Student: The target is an archaeal FCP1 homology domain-containing protein.

Target sequence: MRLLILDLDGTLWDHEDASRLTPPYEFHGDYLVDAYGEELHLFPGVREFLDWASERFLLSIASWNVEEKVRPILEGFGLWDYFLFPKIEGHPNKADMIRRTIEELESIGYTIDDVIYVDDRAIHVDKIKQELPDVDFIHMWVDVKSFEELKQLLEKLD

Starting minibinder: MSAEELRRIIKILQEILAILEAFLKFLKENKGEGSEEMIRITEMLIRIVKHEIRVAEGELRQQ

Co-folded model of the target and the binder:
Amino acid sequence: MRLLILDLDGTLWDHEDASRLTPPYEFHGDYLVDAYGEELHLFPGVREFLDWASERFLLSIASWNVEEKVRPILEGFGLWDYFLFPKIEGHPNKADMIRRTIEELESIGYTIDDVIYVDDRAIHVDKIKQELPDVDFIHMWVDVKSFEELKQLLEKLD
Amino acid sequence: MSAEELRRIIKILQEILAILEAFLKFLKENKGEGSEEMIRITEMLIRIVKHEIRVAEGELRQQ
Repeated sequence: MRLLILDLDGTLWDHEDASRLTPPYEFHGDYLVDAYGEELHLFPGVREFLDWASERFLLSIASWNVEEKVRPILEGFGLWDYFLFPKIEGHPNKADMIRRTIEELESIGYTIDDVIYVDDRAIHVDKIKQELPDVDFIHMWVDVKSFEELKQLLEKLD
Repeated sequence: MSAEELRRIIKILQEILAILEAFLKFLKENKGEGSEEMIRITEMLIRIVKHEIRVAEGELRQQ
């Protein structure tokens, strides 16, 4: 089974740090408005990509953020249920997040053959490669310029 | 796996999902010691079953 690990801020949506938003949130299809009028927009094609990927990959999250603030955003967009053993934690050690997700999936009977990590930032990659050398990295907005291109790249790796 | 077999699997998974959702509702309405751990486990099981439904539905569409 293939595991696809997604970042959130700057990858699924345009905001740099969703924990800066202040509830309550008002949801308007593909964007929200917080209590002070600040907006967060899903990038074009995210929903279609997650639907496509959910049939072909185990999906999860590795995010340096605050789960209590971010989970309601994912729930409000209807995206939370795509993700198995998501890690949204207030520290930068994404290698540990990914390792724990792999361990949890294997503990319930999945065999993880390939791990693909997608992030708009490459700052975590060196530590991930050092600790988990078989994880493949896709640099969002650098290696691919859209979720349609990401889909096409992942289809070639089949 | 045949289309008929996939449809049976999807139906069984949907029945399991309904049971898990009812159990989750029960747990949230009847909180006690240990309820938070059981809620987390039940929520995780719901996501796993939903994933398996999506995989089976995707395979059925490719038939």

Every structure and outcome here is a computed prediction, not a measurement.

I'm deciding whether to order the binder's I41T variant. Does it bind better or worse than the start?

Tutor: Neither; predicted binding is about the same. Position 41 lies on helix 2, and neither isoleucine nor threonine keeps contact with the target there. The start remains the running best.

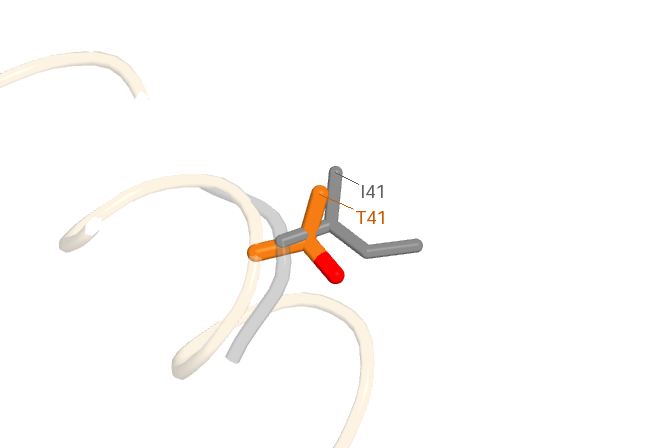
I41T, with the old side chain gray and the new one orange; target residues, blue in close-ups, are too distant to appear. In every panel, a dashed line is a polar contact in that particular model; a bond that most other predictions lack is treated as absent in the text.

Student: Does E52K do anything to binding?

Tutor: Yes, it is predicted to weaken it. On helix 2, E52 hydrogen-bonds to target Y110, whereas lysine only grazes that residue. Binder H51 gains a hydrogen bond to the backbone of target F57, apparently too little to compensate. E52 stays.

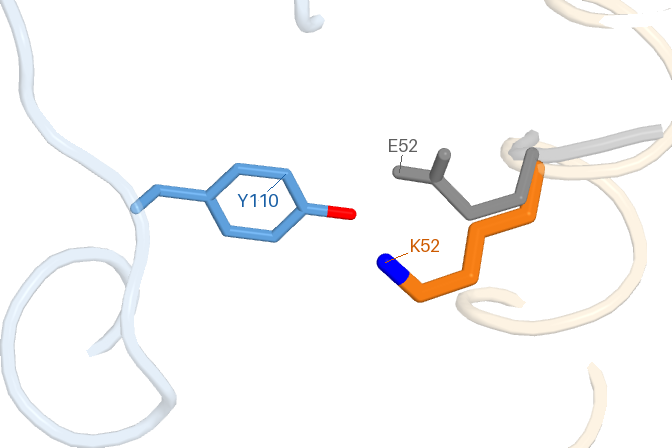
E52K beside target Y110.

Student: Is E52S predicted to strengthen or weaken binding?

Tutor: To weaken it greatly. This variant cannot be placed reliably on the target, so its contacts are unknown. Serine may be too short to reach target Y110. Together with lysine, it suggests that this position needs both reach and a hydrogen-bond acceptor.

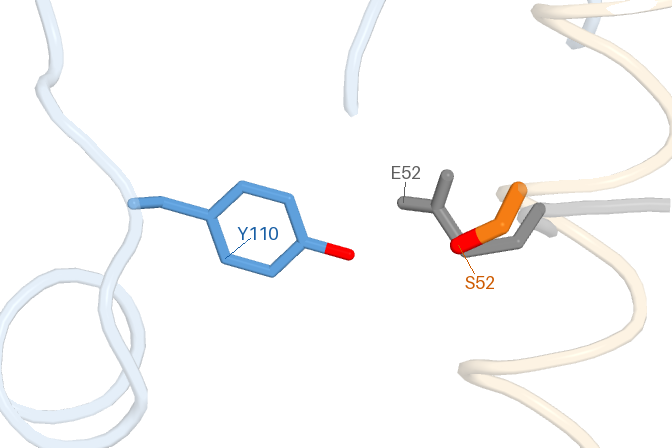
E52S with target Y110.

Student: Claim: M44L binds better than the running best. Agree or disagree?

Tutor: Disagree; it's predicted to be about equal. Both side chains rest against target F85 from helix 2. Binder H51 loses its packing with target L84, and binder R54 its hydrogen bond to the backbone of target D81, at no evident cost. Leucine is not adopted.

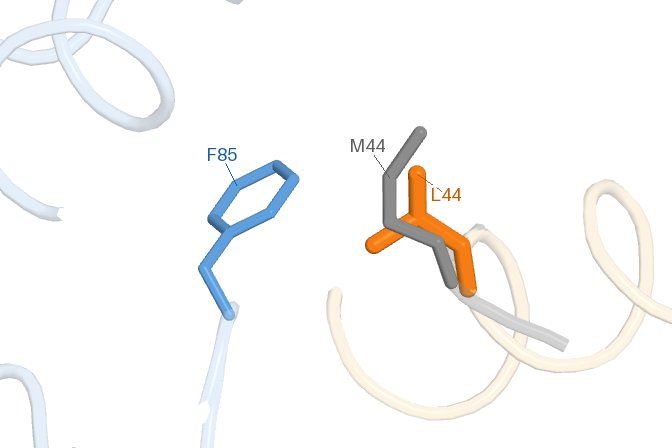
M44L next to target F85.

Student: What's the verdict on V55F with R61K?

Tutor: No real change in predicted binding. On helix 2, V55 only brushes target S54 and E55, while phenylalanine lies against target M1, E55 and R56. K61 preserves arginine's salt bridge to target E55 and also packs against it, and binder E52 adds packing with target Y110. The extra contacts bring no clear benefit, so neither mutation is kept.

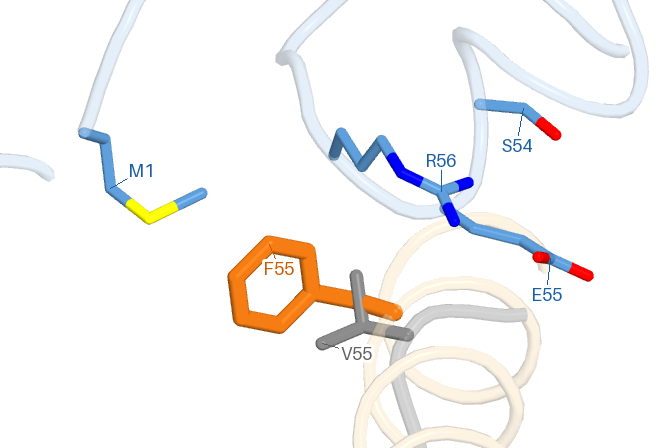
V55F among target M1, S54, E55 and R56.

Student: Would E43F be a gain or a loss?

Tutor: A large predicted loss. E43, on helix 2, forms a salt bridge with target R71, and the variant has no dependable binding position. The cause could be the missing charge or a bulky ring that fits poorly; this step cannot separate them.

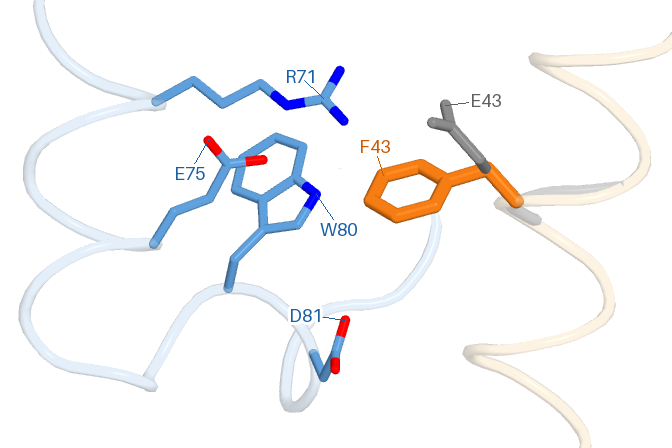
E43F laid onto the earlier design's pose, with target R71, E75, W80 and D81.

Student: If I order T42I, should I expect better or worse binding?

Tutor: Neither; expect about the same. This helix 2 position makes no lasting target contact with either residue, so the added hydrophobic surface seems to have no partner there. The start is still the running best.

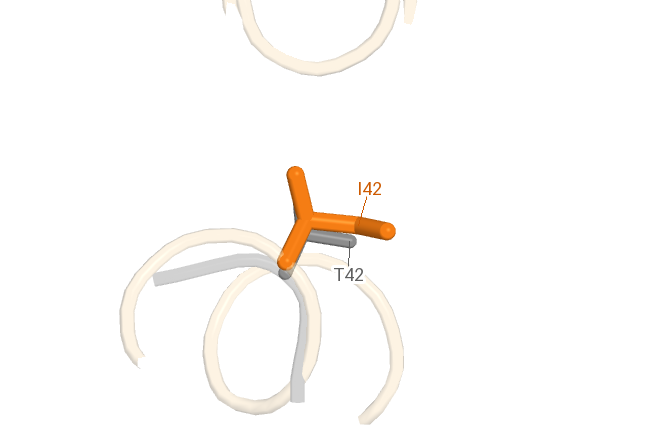
T42I, with no target residue near enough to draw.

Student: Does H51M with G58H affect binding?

Tutor: Yes, the pair weakens predicted binding. Both sit on helix 2, where H51 nestles against target L58 and L84 and G58 scarcely reaches target E55. The variant's placement is uncertain. Methionine may replace the histidine ring poorly, but neither mutation can be blamed alone.

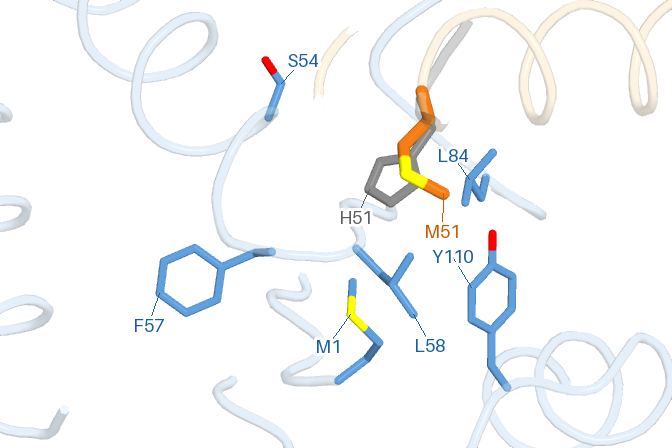
H51M with target M1, S54, F57, L58, L84 and Y110.

Student: Is I9R with F23L predicted to strengthen or weaken binding?

Tutor: Neither; predicted binding holds about level. Both are on helix 1, without steady target contact before or after. Binder R54 loses its hydrogen bond to the backbone of target D81, which again looks dispensable. The pair is not carried forward.

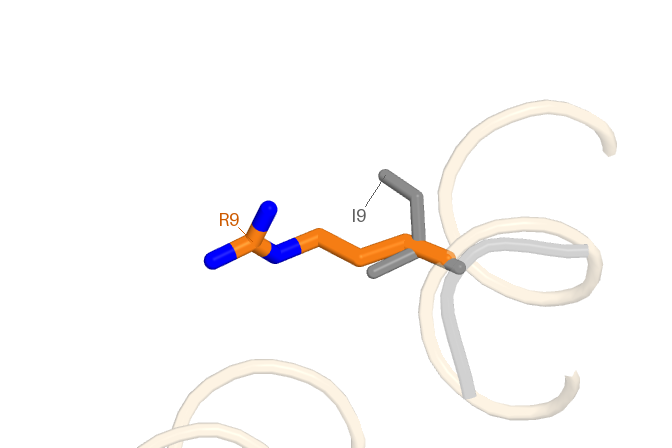
I9R, with no target residue close enough to show.

Student: Suppose I claim G58R beats the running best. Do you agree?

Tutor: Agreed, it's predicted to bind better. Glycine hardly meets target E55, while arginine packs against both E55 and R56. Binder H51 also gains a hydrogen bond to the backbone of target S54. These additions probably outweigh the positive charge placed near target R56. This becomes the running best.

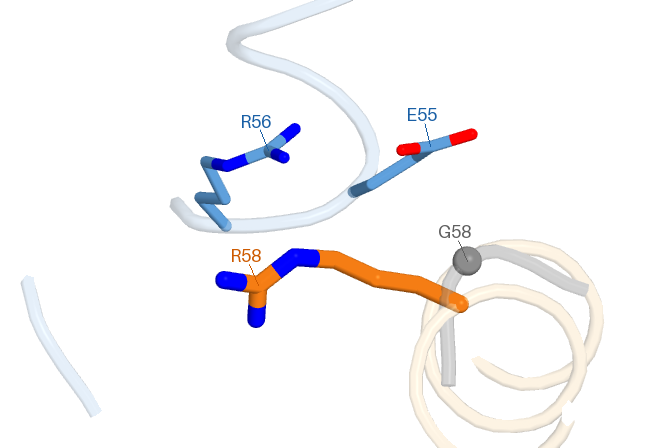
G58R beside target E55 and R56.

Student: What's the verdict on R47V with R58G?

Tutor: Unfavorable: weaker predicted binding. On helix 2, R47 leans on target D81 and hydrogen-bonds to the backbone of target F83. Valine touches target D81 and L84, but its side chain cannot make that bond. Returning to glycine gives up the packing at position 58, and binder R54 stops packing against target S54. Both arginines stay.

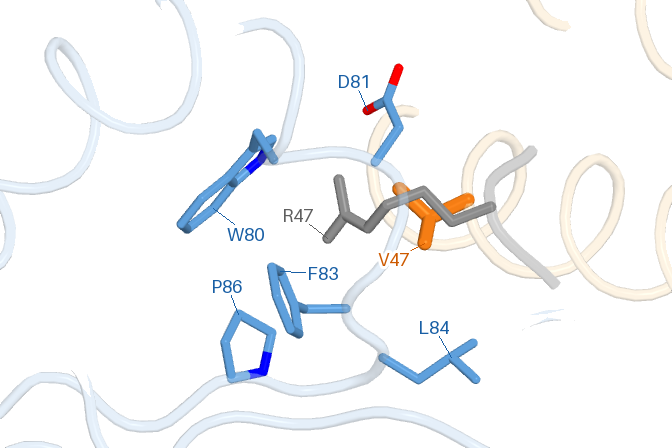
R47V with target W80, D81, F83, L84 and P86.

Student: Would R47V alone be a gain or a loss?

Tutor: A large predicted loss, with no trustworthy bound arrangement. This isolates R47 as important, plausibly because it is long enough to donate that hydrogen bond to target F83. The contacts don't explain why the drop is larger without R58G.

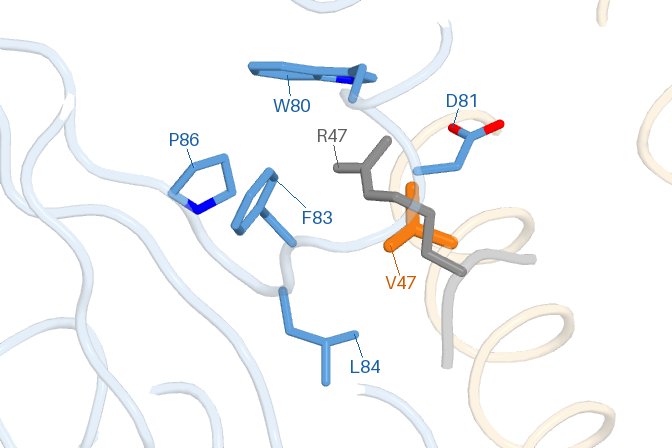
R47V alone, with target W80, D81, F83, L84 and P86.

Student: I'm considering R58Y. Better or worse than the running best?

Tutor: Neither; modelled binding is about the same. Tyrosine covers target E55 and R56 as arginine does, without the like charge. That suggests packing matters more here than charge. R58 stays.

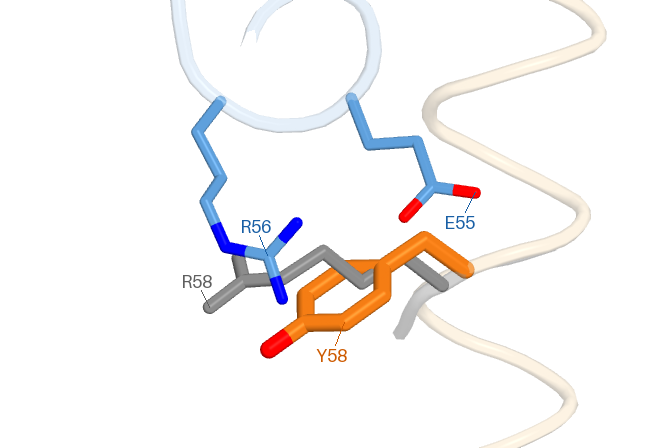
R58Y beside target E55 and R56.

Student: Does R8E with E43G do anything?

Tutor: Yes, it strengthens predicted binding, and both mutations join the running best. Position 8, on helix 1, has no steady target contact either way, and G43 gives up the salt bridge to target R71. The contacts don't explain the gain, and neither mutation can take sole credit. The bridge does look optional, so phenylalanine's earlier trouble at 43 more likely comes from bulk.

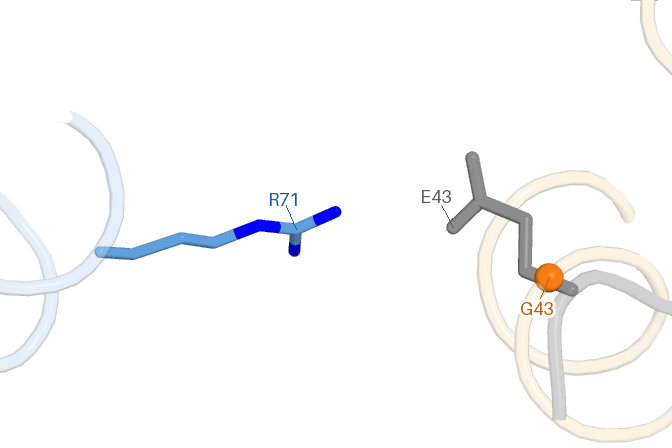
E43G with target R71.

Student: Is R40E predicted to strengthen or weaken binding?

Tutor: Neither; predicted binding stays about the same. R40, on helix 2, has no regular target partner, while glutamate forms a salt bridge with target R71. Such a pairing may barely repay the cost of shedding water. R40 is retained.

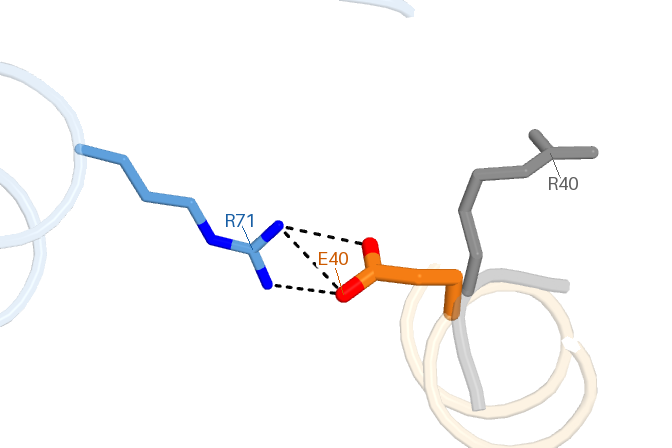
R40E with target R71.

Student: Claim: M44E is a better binder than the running best. Agree or disagree?

Tutor: Agree, predicted binding improves, and the mutation is kept. Glutamate still packs against target F85 and adds a hydrogen bond to its backbone. Methionine and leucine only pack there, so that bond is the likely advantage. Binder R47 now sits near the like charge of target R71, which seems tolerated.

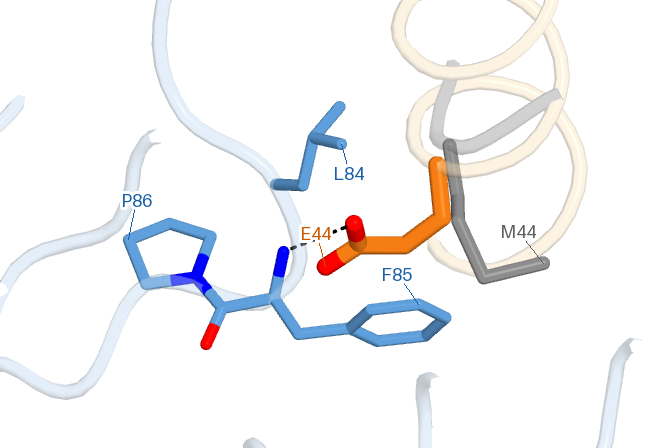
M44E with target L84, F85 and P86.

Student: Which design is best overall?

Tutor: The one carrying R8E, E43G, M44E and G58R. It is predicted to bind far better than the start, with a confidently modelled interface.

Final sequence: MSAEELREIIKILQEILAILEAFLKFLKENKGEGSEEMIRITGELIRIVKHEIRVAERELRQQ

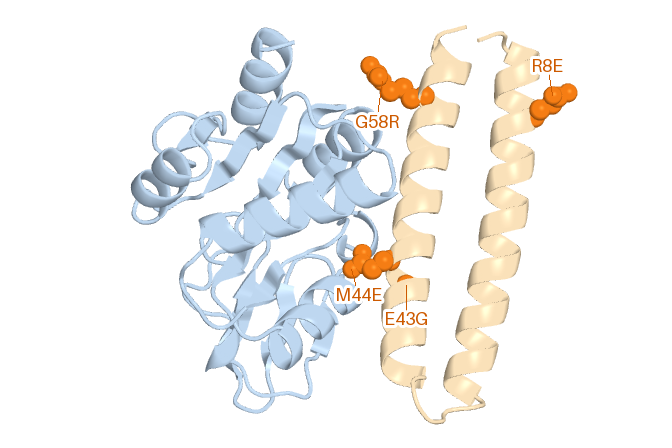
The final complex, with the target pale blue, the binder pale orange and side chains that differ from the start as orange spheres.

Student: So what does this target want from a binder?

Tutor: The predictions favor an interface carried by helix 2, with side chains that both pack and hydrogen-bond. That means glutamate at 44 for the backbone of target F85, arginine at 47 for target W80, D81 and the F83 backbone, and glutamate at 52 for target Y110. Histidine at 51 suits target L58, L84 and the S54 backbone, though it is never changed alone. At 58, a large side chain, arginine or tyrosine, is favored over glycine for covering target E55 and R56.

The modelled interface also retains hydrophobic I48 against target F85 and I108, R54 against target S54, and salt bridges from K50 to target D81 and from R61 to target E55, though no step isolates their worth.

The predictions argue against valine at 47, lysine or serine at 52, and phenylalanine at 43, and they show little reward for a salt bridge to target R71.